Minibinder variants against a Trypanosoma cruzi tRNA ligase kinase domain-containing protein

The target was the tRNA ligase kinase domain-containing protein from Trypanosoma cruzi.

Target sequence: MHYEPSGDDAVTSDPDAVVCVGPQGCGKSTFCRTLYALLRQAGLSPCWINQDEAGGGRHFLGAIRRAQRGGHTHLIIDKMNLDEAARDGYADLGLRALTVVWSHPDGTDALVDICFDRVRRRGSAHRTFKADRGEGRRVRQTLLGCATRCRPPTEAPLVEVGVADDTATIARRVWAELSARGLTDIPEI

Starting binder sequence: NALDDFSKEDLELFLKFTKEHGLDPYNPDDWDKIYDAAYNEASDDTMFIFGQILQVFKEEVEKAQQ

Here is the predicted structure of the unmutated complex.
Amino acid sequence: MHYEPSGDDAVTSDPDAVVCVGPQGCGKSTFCRTLYALLRQAGLSPCWINQDEAGGGRHFLGAIRRAQRGGHTHLIIDKMNLDEAARDGYADLGLRALTVVWSHPDGTDALVDICFDRVRRRGSAHRTFKADRGEGRRVRQTLLGCATRCRPPTEAPLVEVGVADDTATIARRVWAELSARGLTDIPEI
Amino acid sequence: NALDDFSKEDLELFLKFTKEHGLDPYNPDDWDKIYDAAYNEASDDTMFIFGQILQVFKEEVEKAQQ
Repeated sequence: MHYEPSGDDAVTSDPDAVVCVGPQGCGKSTFCRTLYALLRQAGLSPCWINQDEAGGGRHFLGAIRRAQRGGHTHLIIDKMNLDEAARDGYADLGLRALTVVWSHPDGTDALVDICFDRVRRRGSAHRTFKADRGEGRRVRQTLLGCATRCRPPTEAPLVEVGVADDTATIARRVWAELSARGLTDIPEI
Repeated sequence: NALDDFSKEDLELFLKFTKEHGLDPYNPDDWDKIYDAAYNEASDDTMFIFGQILQVFKEEVEKAQQ
């Protein structure tokens, strides 16, 4: 299916995508940064697509579509992606996606507690927590609302990771799946 | 007033957002719709702020009904 452009560095195939699924505070941004760096170090051409850089949700699918055409080997889709409507939009774009979902073995409340503790430890330096000075009740309720809207992904391939897992462990697991299942060859690590 | 905990810019953005969608944060029938619209259209950080602002409106409505 792939066509190699003659004589230049242009991308020859559709990229492999990594789609993150998880509420704020789960570790998505740190993981995305780590994966981006690893792919760059391996000589690959990742594109990290973050909702804040895209200017909001209605521009996010457009940013993904532009990145599909941008000559990248990999796309890193950095949004909460908690419900089926968000993820169905990516399927409509024809993305070849590996889904990475953050969870806790003790369920949604345990996931929220860890996410809340992380958001709270960032404290008054973070815009989202400043608005709920001293108590964090509204922050926690918003996290719970996000987490309870999560429809567990059923698409394959899927990597389920623990919210308490360290980033290097998550990155190695995702790298192994990209190496084994992705259309772009990458070295095993 | 609990709304004073939010920046003027964030509150104005929230109110503009709900008006553009034809939704009323004082109407309980619109609360899930406001959240879903924000989830689909706003950045993750902005949706998170909107969720907190919406919680304040919910609290005001619930107090007025008691």

None of these binders was made or assayed, and all structures and outcomes are predictions.

The first variant carried E41D in helix 2 of the binder, where E41 had formed a salt bridge with target R58 and a backbone hydrogen bond with target G57. The mutation was predicted to be harmless, and the starting design remained the parent. The shorter aspartate lost both interactions and only grazed target G56 and G57, suggesting that neither had contributed much.

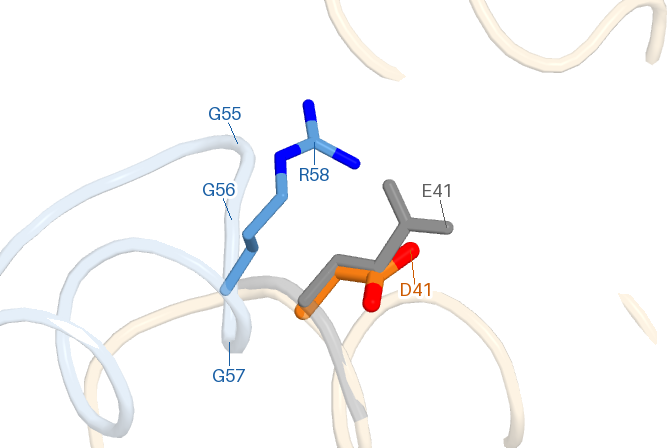
E41D with target G55, G56, G57 and R58, showing the old side chain in gray, the new one in orange and target residues in blue. These views use one predicted model apiece and draw its polar contacts as dashes; the text follows the consensus of the predictions, so the two can differ.

D45E lengthened a helix 3 residue that had hydrogen-bonded to target Q24 and sat near the like charge of target D52. The calculation had no preference, so the parent was retained. E45 paired with target R127 and rested against T128, apparently exchanging one set of interactions for another of similar worth.

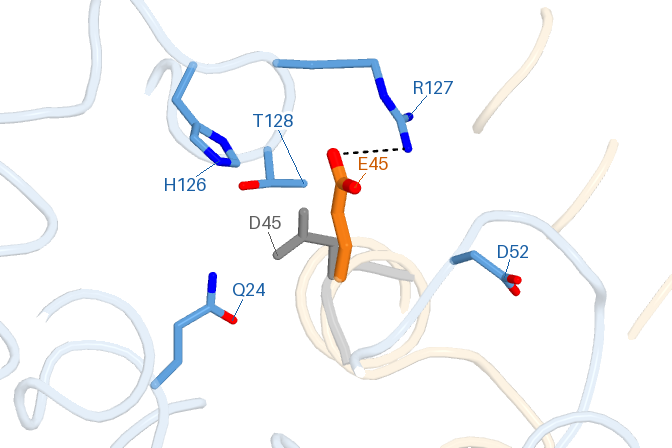
D45E with target Q24, D52, H126, R127 and T128.

Y35F and E59R were introduced together. In helix 2, Y35 had lain against target G145 and R149 and hydrogen-bonded to the C146 backbone, while E59 in helix 3 had formed salt bridges with target R137 and R138. The variant was far superior by the score and became the parent. F35 contacted target G145, C146 and R149, whereas R59 lost both bridges and approached the positive charge of target R137. Elsewhere, target R138 gained a salt bridge with binder D5 and a contact with binder F6. A nonpolar ring may have suited the surface around target C146, or removing E59 may have freed target R138 for new partners, but the two mutations were not separated.

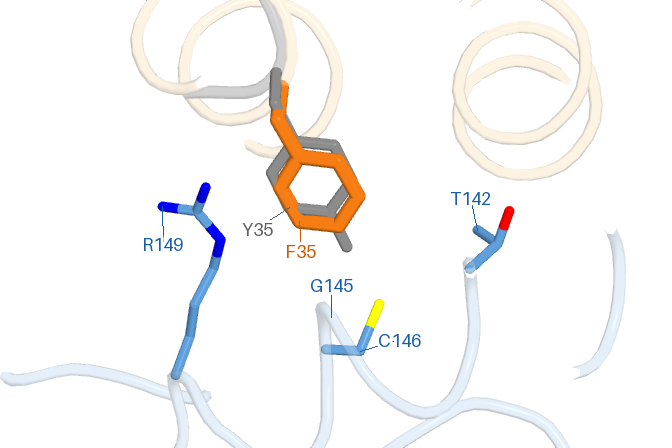
Y35F with target T142, G145, C146 and R149.

N40H replaced a helix 2 asparagine that had only brushed target G57. This variant outperformed the parent in silico and was carried forward. H40 hydrogen-bonded to target D83 and leaned on A85 and A86. Binder D45 also gained a hydrogen bond to target Q51, while binder D32 lost its bridge to target R149. The imidazole probably put an underused position to work by offering both a polar group and a flat packing surface.

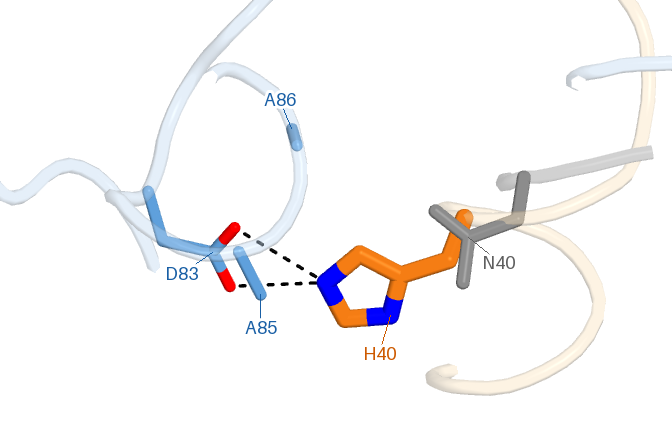
N40H with target D83, A85 and A86.

Q55F placed an aromatic ring in helix 3, where the glutamine had touched target R138 and Q141. It was predicted to be neutral and was not kept. F55 reached target R137 as well, but binder V56 lost contact with target R138, so the changes may have offset each other.

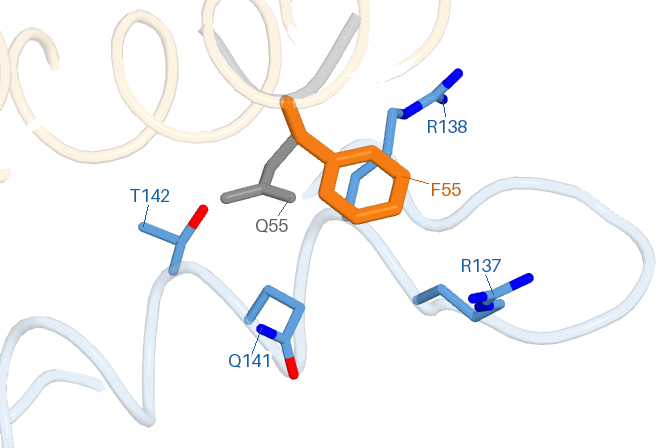
Q55F with target R137, R138, Q141 and T142.

Y39I changed a helix 2 tyrosine that had contacted target M80, L82 and A86 and hydrogen-bonded to the backbone of L82 and D83. The calculation favored the variant, which became the parent. I39 touched target D83 and made a backbone hydrogen bond to K79. Binder S43 and M47 gained contacts with target E53 and M80, respectively, and binder D32 recovered its bridge to target R149, although binder D45 lost its bond to target Q51. The smaller side chain may have let the surrounding interface settle more closely.

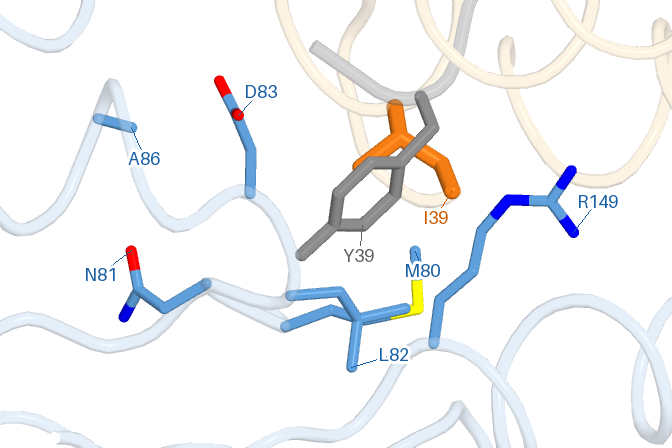
Y39I with target M80, N81, L82, D83, A86 and R149.

D5K and H40Y were combined in one variant. D5, in the binder's N-terminal loop, had paired with target R138, and H40 had hydrogen-bonded to target D83 while contacting D83 and A86. The pair was predicted to be harmful and was dropped. K5 made only glancing contacts, and Y40 lay against target A85 and A86 without the bond to D83. Binder F6 and I39 also lost their respective contacts with target R138 and D83. Either a positive charge near the target's arginines or the missing histidine hydrogen bond could have been responsible.

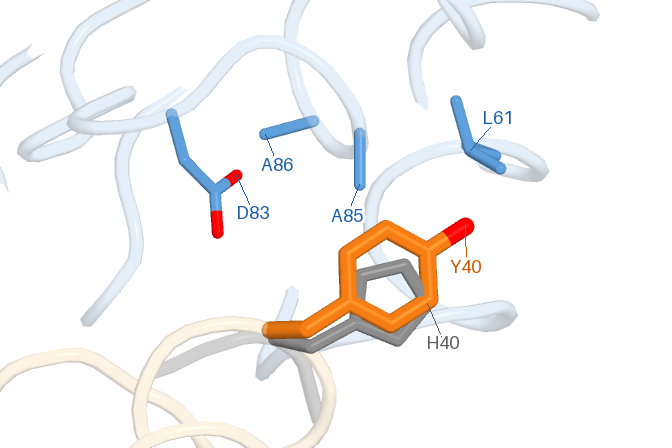
H40Y with target L61, D83, A85 and A86.

F48L altered a helix 3 residue nestled among target Q24, T128, V139, T142 and L143. The variant was superior by the score and took over as the parent. L48 kept those neighbors except target V139 and added V119. Binder I39 now met target C146 and R149, and binder D5 met target A131, while contacts with target K79 were lost. Leucine plausibly fitted this pocket more easily than the rigid ring while keeping it hydrophobic.

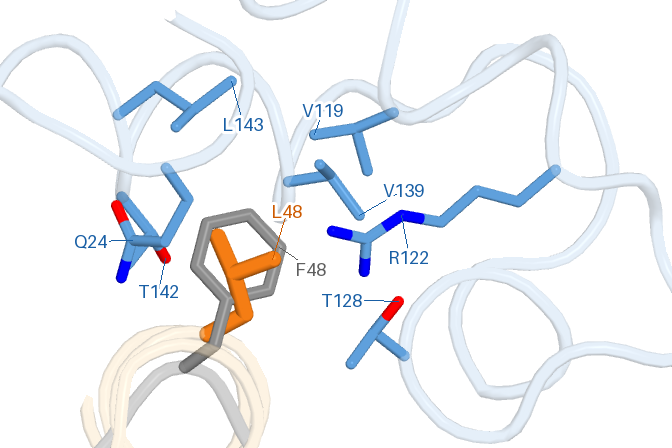
F48L with target Q24, V119, R122, T128, V139, T142 and L143.

D44L removed a charge at the start of helix 3, where D44 had formed a salt bridge with target K28 and met Q24 through packing and a backbone hydrogen bond. The variant matched the parent in silico and was set aside. L44 kept the interactions with target Q24, touched Q51 and M80, and added a backbone hydrogen bond to D52. These gains may have balanced the missing bridge and the reduced packing of binder H40.

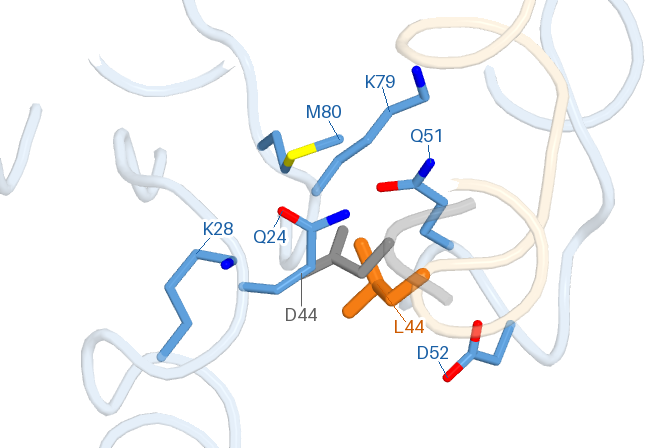
D44L with target Q24, K28, Q51, D52, K79 and M80.

Q55G removed the side chain of a helix 3 residue that, in this parent, lay along target R138 and hydrogen-bonded to its backbone and to T142. The mutation was predicted to be harmless but was not adopted. G55 scarcely reached target R138, binder D5 lost its bridge to that arginine, and binder L48 lost contact with target T142. The contacts did not explain why these losses were tolerated.

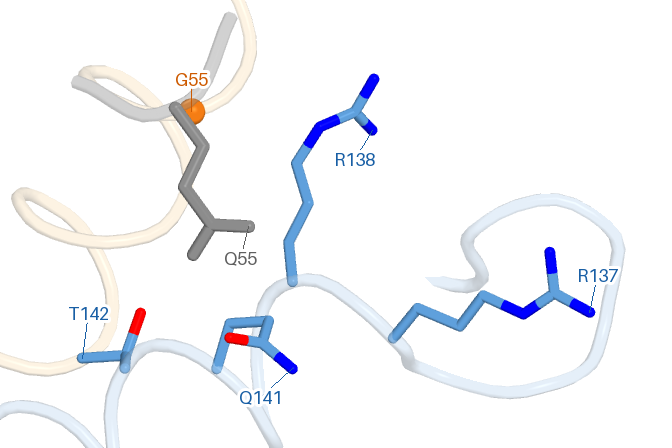
Q55G with target R137, R138, Q141 and T142.

D44W put a bulky ring in place of the aspartate that engaged target Q24 and K28. The calculation neither favored nor disfavored it, and the parent stood. W44 spread across target Q24, K28, Q51, D52, K79 and M80, but the salt bridge was gone, and binder F35 and I39 lost contacts with target C146 and R149, respectively. As with leucine, more local packing seemed to come at a cost elsewhere.

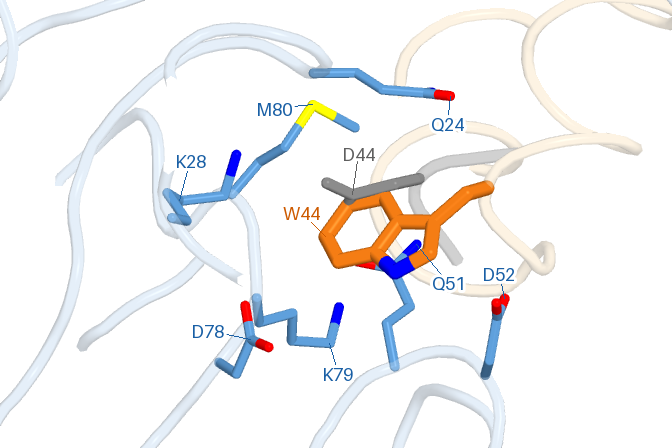
D44W with target Q24, K28, Q51, D52, D78, K79 and M80.

D32Q neutralized a helix 2 aspartate that had formed a salt bridge with target R149. The variant was equivalent by the score and was not carried forward. Q32 made only marginal contact with that arginine, which suggested that the bridge was dispensable.

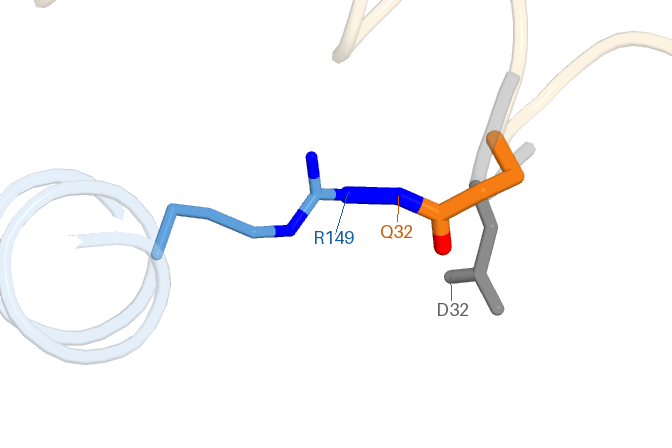
D32Q with target R149.

D32S replaced the same partner of target R149 with a small polar residue. The predicted effect was neutral, leaving the parent in place. S32 hardly touched the arginine, and no other contacts changed. An exposed ion pair often adds little because water competes for both charges, which may have applied here.

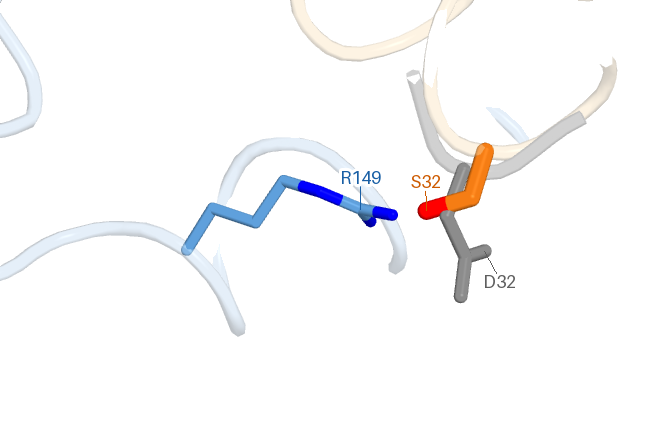
D32S with target R149.

D32F substituted a large hydrophobic residue for the aspartate paired with target R149. It performed about as well as the parent in silico and was not retained. F32 only skimmed the arginine, and binder F35 lost contacts with target T142 and R149. With an amide, a hydroxyl and a ring all tolerated, position 32 appeared peripheral.

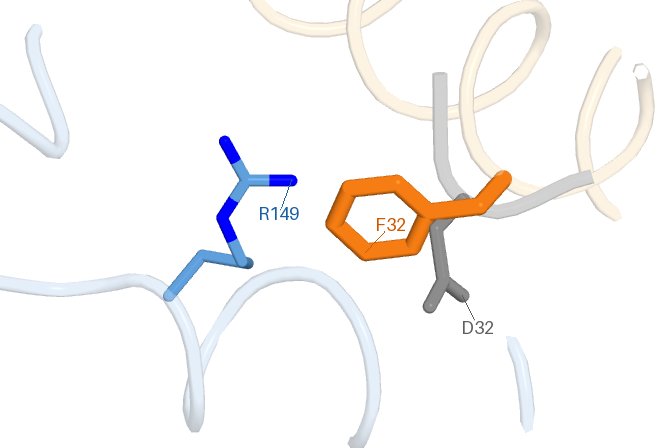
D32F with target R149.

Q52W changed a helix 3 glutamine that had hydrogen-bonded to the target T128 backbone, rested against R138 and V139, and made a backbone hydrogen bond to T142. The calculation disfavored it, and Q52 was kept. W52 touched target A131 and R138 but made neither hydrogen bond. Binder D5 lost its contacts with those same two residues, and binder R59 came near the like charge of target R138. The indole probably both removed a polar anchor and crowded the binder's N-terminal loop.

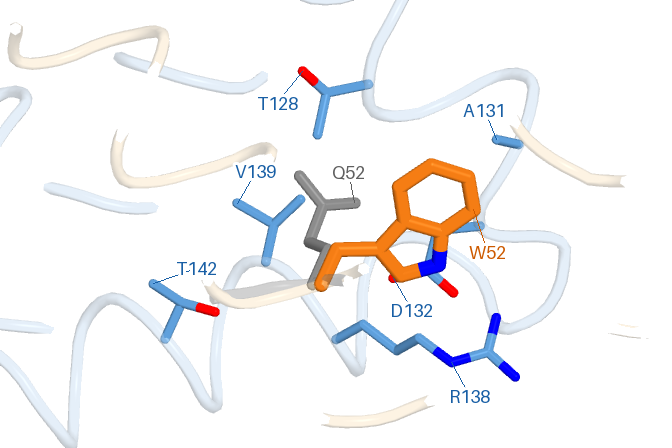
Q52W with target T128, A131, D132, R138, V139 and T142.

The best design carried Y35F, Y39I, N40H, F48L and E59R. It far outperformed the starting design in silico, and its interface was predicted with confidence.

Final binder sequence: NALDDFSKEDLELFLKFTKEHGLDPYNPDDWDKIFDAAIHEASDDTMLIFGQILQVFKREVEKAQQ

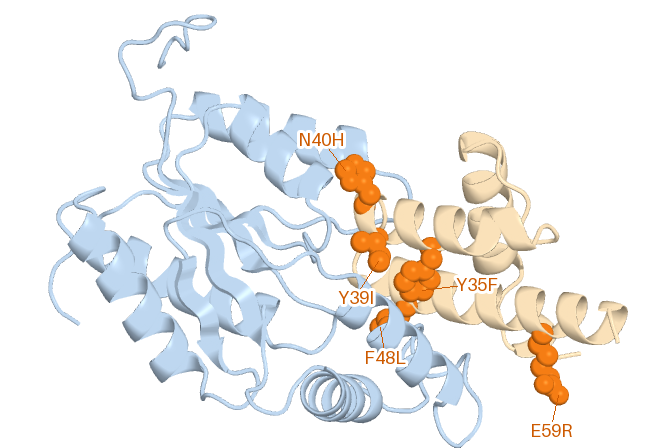
The whole final complex, with the target in pale blue, the binder in pale orange and side chains that differ from the start as orange spheres.

Overall, the predictions favored an interface carried by binder helices 2 and 3, with moderately sized aliphatic residues at two packing sites: L48 in the pocket lined by target V119, T128, T142 and L143, and I39 against target L82, C146 and R149. Each outperformed a larger aromatic residue. Hydrogen-bonding side chains were preferred at position 40, where histidine reached target D83, and at 52, where glutamine reached the target T128 backbone. Binder F35 and R59 gave the largest gain as a pair, although only F35 made clear contacts in the final model.

The calculations argued against tryptophan at binder position 52 and against combining lysine at 5 with tyrosine at 40. Both variants broke the bridge from binder D5 to target R138, but so did the neutral Q55G, so that bridge alone did not appear decisive. Binder positions 32, 41, 44, 45 and 55 tolerated every substitution tried, and added bulk or extra contacts there brought no predicted gain in binding.